# Interface substitutions in a minibinder against a Bacteroidales aspartyl protease

Target, a Bacteroidales aspartyl protease or one domain of it: MPFISMPVKINNKDYNLTLEVDTGSDRIIDLNTPFVQKHNLLDTQKPFAISRIASSDGGSGELRNVFFDEVVVGKYHLPLVAGAFSTLTSGMQSKENIDGMIGNNFLKRFNMVMDFKNNRIYLKPNKFLYSPFYDFLLP

Starting minibinder, 83 residues: MDEEASFILYRPRRRGRRRARKRAVAIRRIVSDTDAVLTVITESGRRLSFPYAEHEVWIINADALSPEQAARFRARAARDARD

Predicted complex (target, then binder):
């Protein structure tokens, strides 16, 4: 899967995230444990939801679901985007070479065109652009 | 114990390409939350357990949600209680 660069604001600080695109995921934006630890994000917000995960590798941990202040796609600034801070120490969420993943519950707000020749992704907003992000928890 | 929790969302863990729909239950409190299982008392007084090996589970803190968001979780929990 391709990677994209995504400017975000979390706790009034700006970050430029490198995210793996996973259109098969029903998540929004999950930040990998090394990134979360490097920037000391875990206790900066009270999560609105906690996902507890038992790993087949014997590890355990959770995803702490929070609101990012802002996510930027082109000229569009999306406020209060649901995301997650990982504490998982194994699997995809433990990788250090990417900051996280971006899933279909974010990407469904766009019509996506992949240009594999130039390694680019084009996102054009659709009618769901401003749909509330808590919808990924309900449907 | 997460005394601020108001709802549990859950679904069976994915075994293939299809995902089950998430279900909601309004809770009175969390009884225990071990590495293996979450146990709660529902608003109706029932004791329910969710083994993490078999379920995706989200513990929802309604205090961190807007009133409109919390109302949607409550409506979904009421709908799911009938089904």
């Amino acid at each position: 899967m391709p990677f994209i660069s995504m400017p975000v604001k979390i706790n009034n600080k700006d970050y430029n995230l490198t995210l793996e695109v996973d259109t098969g995921s029903d998540r929004i934006i999950d930040l990998n444990t090394p990134f979360v630890q490097k920037h000391n994000l875990l206790d900066t917000q009270k999560p609105f939801a906690i996902s507890r995960i038992a790993s087949s590798d014997g590890g355990s941990g959770e995803l702490r679901n929070v609101f990012f202040d802002e996510v930027v796609v082109g000229k569009y600034h999306l406020p209060l985007v649901a995301g997650a801070f990982s504490t998982l120490t194994s699997g995809m969420q433990s990788k250090e070479n990417i900051d996280g993943m971006i899933g279909n519950n974010f990407l469904k707000r766009f019509n996506m065109v992949m240009d594999f020749k130039n390694n680019r992704i084009y996102l054009k907003p659709n009618k769901f652009l401003y749909s509330p992000f808590y919808d990924f928890l309900l449907p | 114990m997460d005394e601020e929790a108001s709802f549990i969302l859950y679904r069976p863990r994915r075994r293939g390409r299809r995902r089950a729909r998430k279900r909601a239950v309004a809770i009175r409190r969390i009884v225990s939350d071990t590495d293996a299982v979450l146990t709660v008392i529902t608003e109706s007084g029932r004791r329910l357990s969710f083994p993490y090996a078999e379920h995706e589970v989200w513990i929802i803190n309604a205090d961190a949600l807007s009133p409109e968001q919390a109302a949607r979780f409550r409506a979904r929990a009421a709908r799911d209680a009938r089904d």

The site centres on the target strand F48 to R52, with K46 and P47 just before it and E62, R64, N65 and F67 nearby. It also includes the target loop around D26 and the largely hydrophobic C-terminal segment, Y134 to P139. Strand 6 of the binder pairs with the central strand through backbone hydrogen bonds.

All structures and binding effects are computational predictions, not measurements. Each candidate derives from the best design so far, called the reference, and is compared with it. Residues belong to the binder unless assigned to the target.

## Contacts with the target's C-terminal segment

Candidate 1 combines A24->V and Q69->V, and predicted affinity rises. Position 24, in strand 2, makes no consistent target contact with either side chain. In the helix, V69 rests against target Y134 as Q69 did, and a nonpolar group may suit that ring better. The gain comes although R72 loses its salt bridge to target D135 and F73 leaves target L138. Both substitutions enter the reference.

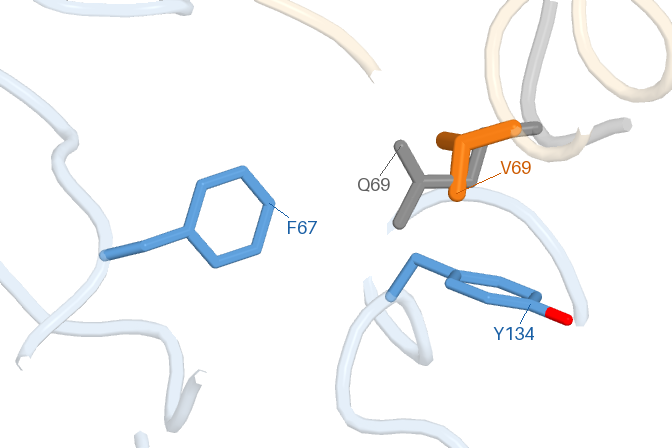
Q69->V beside target F67 and Y134, with the old side chain in gray, the new one in orange and target residues in blue. These views use one predicted model apiece and draw its polar contacts as dashes; the description keeps to bonds found in a majority of the models.

Candidate 2, with L9->W and R72->M, ranks far lower and is discarded. In the reference, L9 of strand 1 lies against target F136 and L137, while helix residue R72 contacts and hydrogen-bonds to target Y134. The altered binder cannot be placed reliably on the target. Crowding by the large indole and loss of the arginine's hydrogen bond are both possible causes.

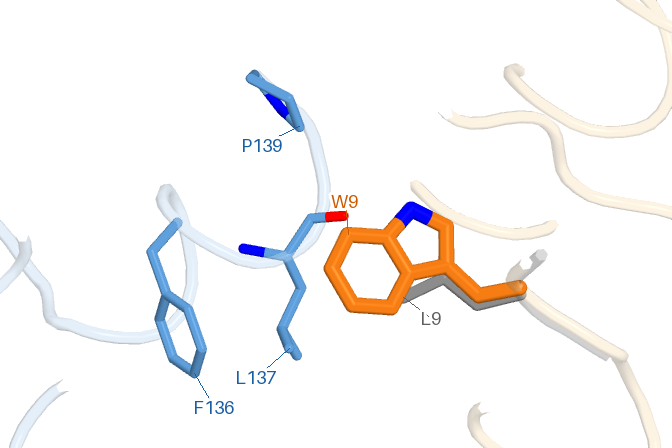
L9->W with target F136, L137 and P139.

Candidate 3 makes the reversion V69->Q, and the modelled interaction gets weaker. Glutamine still meets target Y134, but L65 loses contact with target F67. Because V24 is unchanged, this comparison isolates a benefit of V69, which may help hold the neighbouring hydrophobic contacts together. Valine stays.

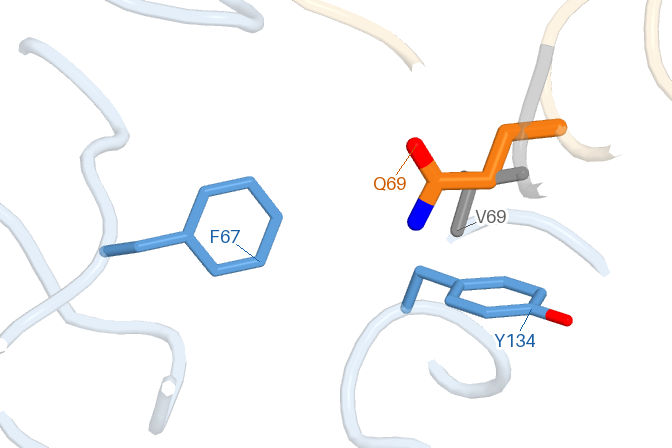
V69->Q with target F67 and Y134.

## The paired strands and the helix

In candidate 4, N61->F is predicted to stabilize the complex. This strand 6 position keeps its backbone hydrogen bond to target F48, and the new ring adds packing against target F48 and I50. D63 also gains a salt bridge to target K46, while M1 leaves target A49. Covering the strand's hydrophobic side chains probably accounts for the gain, and F61 is carried forward.

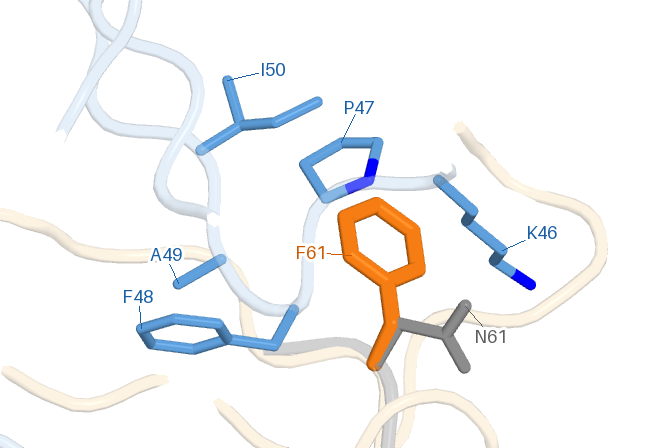
N61->F alongside target residues K46 to I50.

Candidate 5 pairs Y52->N with R76->Q and leaves predicted affinity about the same. Loop residue Y52 lies against target R52, whereas asparagine only grazes target R52 to A54. In the helix, Q76 packs with target L138 and P139, where arginine merely brushed the latter. Contacts of L9 with target F136 and L65 with target F67 disappear. Gains and losses may cancel, and the reference stands.

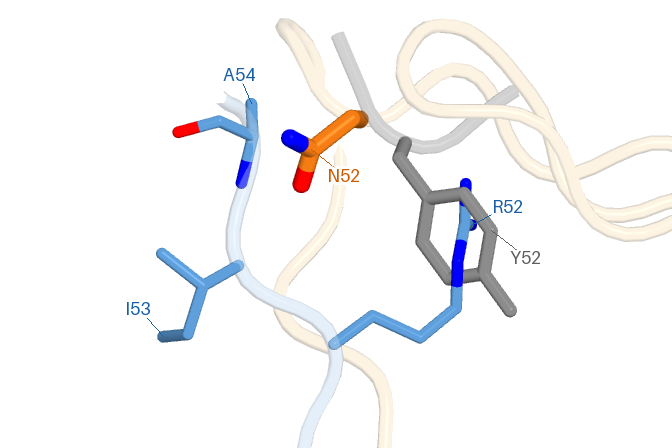
Y52->N near target R52, I53 and A54.

Candidate 6, R79->E, ranks level with the reference and is not adopted. Neither side chain at this helix position engages the target consistently, which probably explains why the charge reversal is tolerated.

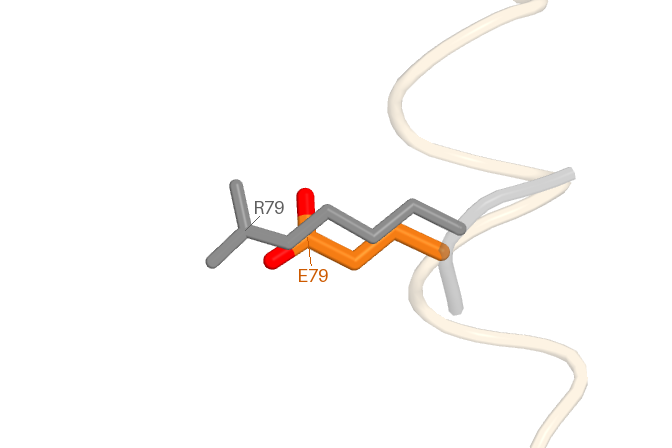
R79->E, with no target residue close enough to be drawn.

Candidate 7 introduces I59->L, I60->Y, A64->R and F73->I, and predicted affinity falls. In strand 6, L59 keeps the backbone bond to target I50 and adds contact with target R52. Y60 lies against target F48, A49, F136 and L137, where isoleucine made only marginal contact. The loop arginine retains alanine's contact with target F48, reaches target K46 and hydrogen-bonds to the backbone of target P47.

However, I73 gives up the phenylalanine's packing against target L137, and salt bridges from D35 to target R52 and D63 to target K46 are lost. These losses may outweigh the added contacts, though no single substitution can be blamed. None is kept.

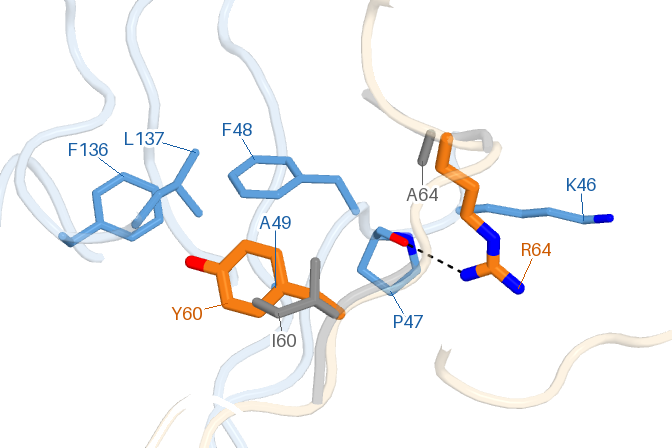
A64->R and I60->Y with target K46 to A49, F136 and L137.

## The loops flanking the paired strands

In candidate 8, E4->D has no appreciable effect on predicted affinity. The shorter acid preserves this loop's salt bridge to target K46, suggesting that either length serves. L9, R19 and L65 lose some packing without evident cost. The reference retains E4.

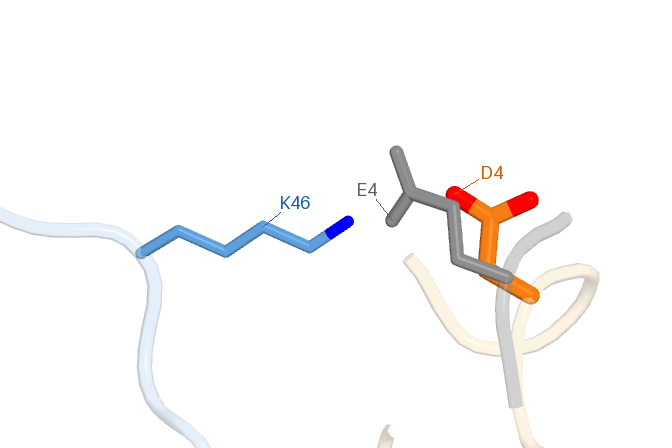
E4->D beside target K46.

Candidate 9 carries L65->E, which is predicted to destabilize the complex severely. Loop residue L65 sits against target F48 and F67, and with glutamate there is no dependable model of the bound state. A carboxylate is costly to remove from water and is probably a poor partner for this aromatic patch. Leucine is retained.

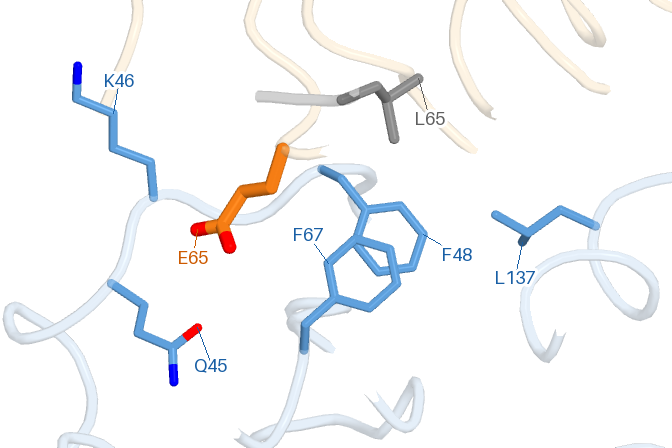
L65->E with target Q45, K46, F48, F67 and L137.

Candidate 10 combines L9->M, R13->M, A64->P and L65->K, and ranks worse. M9 keeps contact with target F136 and adds target L137, while M13 loses a glancing contact with target A54. Neither P64 nor K65 maintains its predecessor's packing against target F48. Lysine does stay against target F67, hydrogen-bonds to its backbone and forms a salt bridge with target D69. Uncovering target F48 may cost more than these polar contacts return, although the substitutions are not separated. The reference is unchanged.

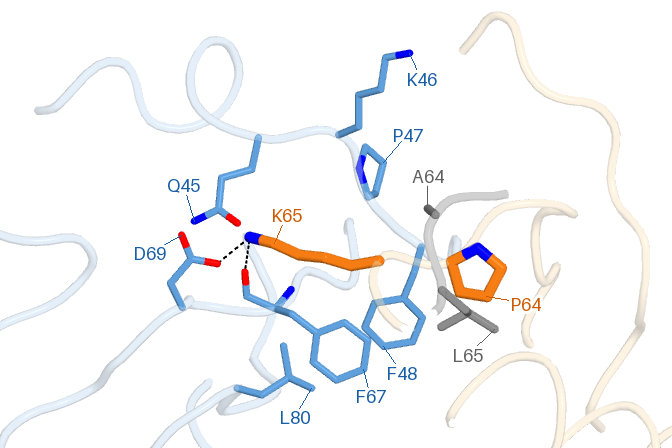
L65->K and A64->P with target residues including F48, F67 and D69.

With Y52->D in candidate 11, the modelled interaction gets weaker. Tyrosine's packing against target R52 gives way to a faint contact with target A54, and D35 loses its salt bridge to target R52. Despite its complementary charge, the new aspartate does not pair with that arginine. The ring appears to be the better partner, and Y52 stays.

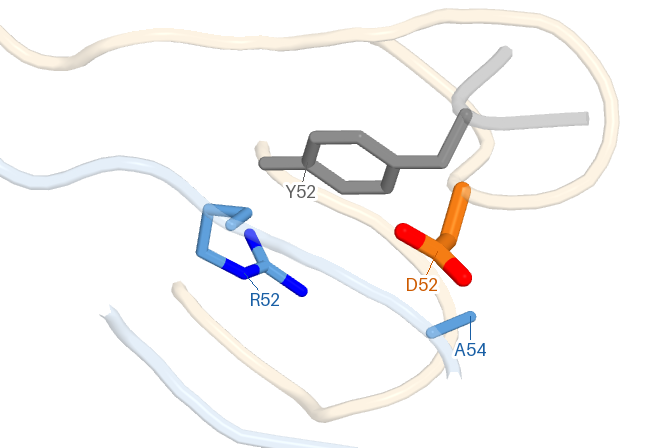
Y52->D near target R52 and A54.

Candidate 12, with S66->P and A78->E, ranks higher. Serine has no persistent target contact, whereas proline lies against target F67 and may also stiffen the loop before the helix. Helix position 78 stays out of the interface. K22 and R72 gain hydrogen bonds to the backbone of target L137 and L138, respectively, while R11 loses its salt bridge to target D26. The separate contributions are unresolved, and both substitutions pass into the reference.

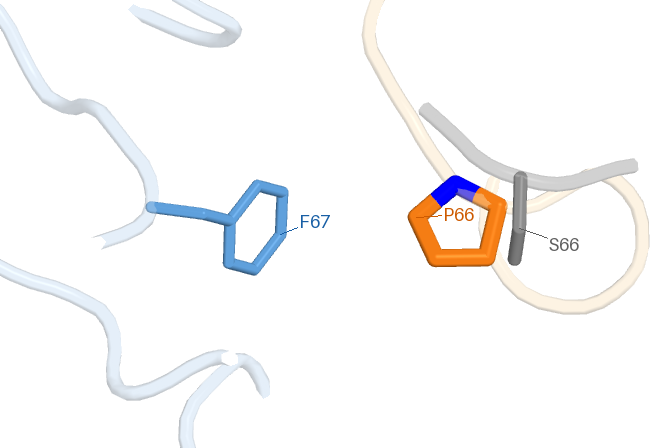
S66->P beside target F67.

## The interface centre and rim

Candidate 13 introduces F61->W and D63->Q, and predicted affinity falls sharply. Tryptophan preserves the backbone bond to target F48, but its side chain meets target A49 and I50, whereas phenylalanine covers target K46, F48 and I50. Neutral Q63 loses the salt bridge to target K46. A64 and P66 also part from target K46 and F67, respectively. The larger ring, the missing charge or both may unsettle this loop, and neither substitution is kept.

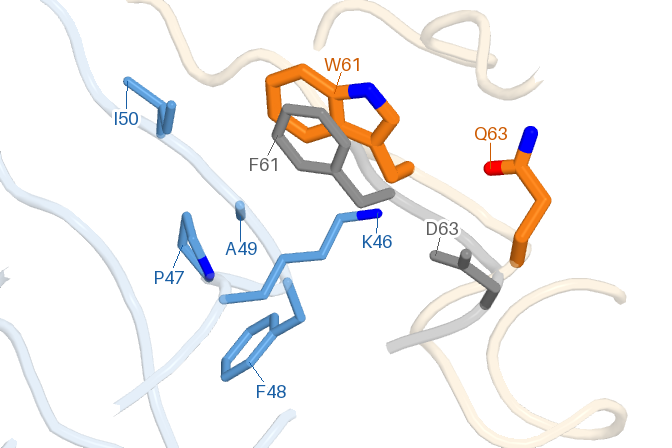
F61->W and D63->Q alongside target K46 to I50.

Candidate 14, carrying F73->L and R76->Q, ranks about equal to the reference. L73 keeps contact with target L138 but not L137, and position 76 moves from target L138 to P139. The hydrogen bonds from K22 and R72 to the target backbone disappear, while R11 regains target D26 and W58 hydrogen-bonds to target S51. These exchanges appear to balance, and the reference stands.

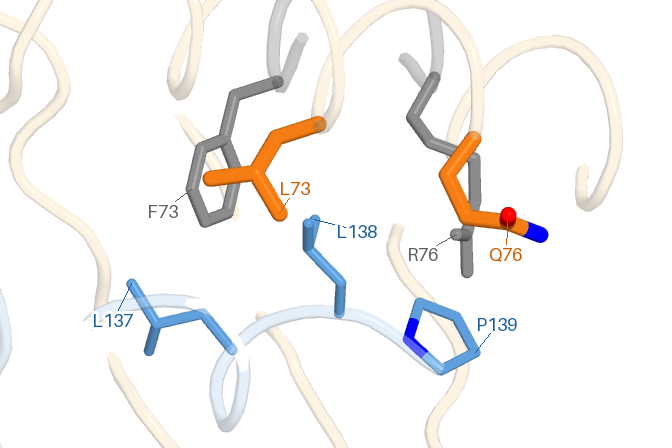
F73->L and R76->Q with target L137, L138 and P139.

In candidate 15, E4->R, Y52->F, I59->A and F61->G together rank far worse and are discarded. No trustworthy binding arrangement emerges, so only the old contacts offer clues. I59 and F61 bond to the backbone of target I50 and F48, and alanine and glycine favor strands less. Glycine also removes the ring covering target K46, F48 and I50. Arginine brings a like charge near target K46, and position 52 loses its hydroxyl beside target R52. Weakened strand pairing is plausible but unproven.

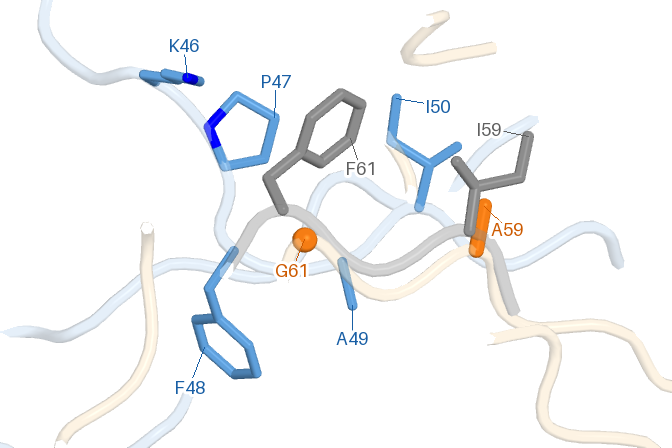
F61->G and I59->A alongside target K46 to I50.

Candidate 16 combines E3->W, E4->G, D33->K and R76->Q, and the modelled interaction gets stronger. Where E3 has no lasting contact, W3 lies against target K46, P47 and R64 and makes a backbone hydrogen bond to target K46. G4 gives up only a marginal contact with that lysine. In strand 3, position 33 switches its salt bridge from target R52 to target E62, and position 76 shifts from target L138 to P139.

W58 and F61 also broaden their packing, although K22 and R72 lose hydrogen bonds. The surface covered by W3 may contribute, but no substitution is tested alone. All four join the reference.

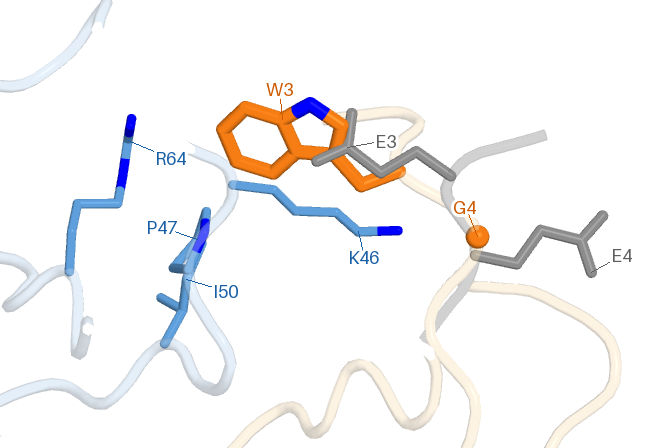
E3->W and E4->G with target K46, P47, I50 and R64.

Candidate 17 makes the charge reversals R46->E and E54->R, with essentially no change in predicted affinity. These binder positions, in strand 5 and a loop, lack stable target contacts before and after, which fits the outcome. Contacts of R19, W58 and F73 shift without apparent net effect, and neither substitution is adopted.

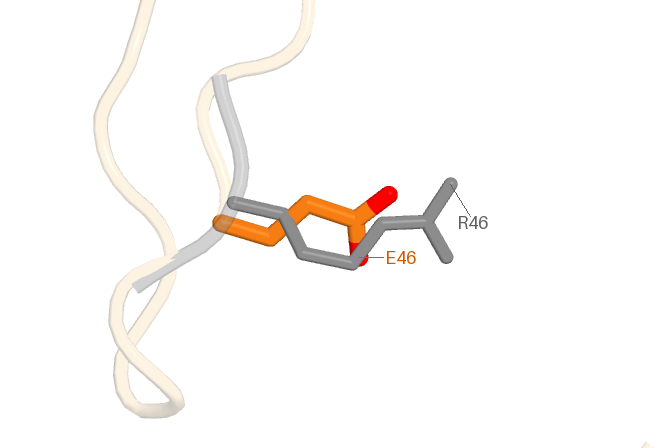
R46->E, with no target residue near enough to be shown.

## The whole interface

Candidate 16 is the best design overall and ranks far above the start. It carries E3->W, E4->G, A24->V, D33->K, N61->F, S66->P, Q69->V, R76->Q and A78->E.

Final sequence: MDWGASFILYRPRRRGRRRARKRVVAIRRIVSKTDAVLTVITESGRRLSFPYAEHEVWIIFADALPPEVAARFRAQAERDARD

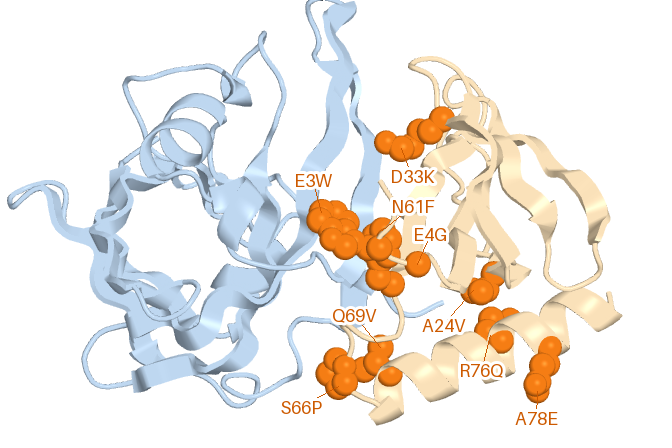
The final complex, with the target in pale blue, the binder in pale orange and side chains that differ from the start as orange spheres.

The predictions favor backbone pairing from binder positions 59 and 61 to target I50 and F48, surrounded by hydrophobic packing. Single substitutions support phenylalanine at 61 over that strand, leucine at 65 against target F48 and F67, valine at 69 against target Y134, and tyrosine rather than aspartate at 52 beside target R52. W3 near target P47 and P66 against target F67 are favored only as parts of combinations. In the final model, the hydrophobic L9, W58 and F73 gather around target L137, while R19, K33, D35 and D63 complement the charges of target D26, E62, R52 and K46, respectively.

The predictions disfavor charge at 65, particularly glutamate, as well as combinations that strip side chains from strand 6, pair W61 with loss of D63, or pair W9 with M72. Charge reversals away from the interface bring no predicted benefit, and new contacts may not compensate for losing established packing and salt bridges around the target's central strand.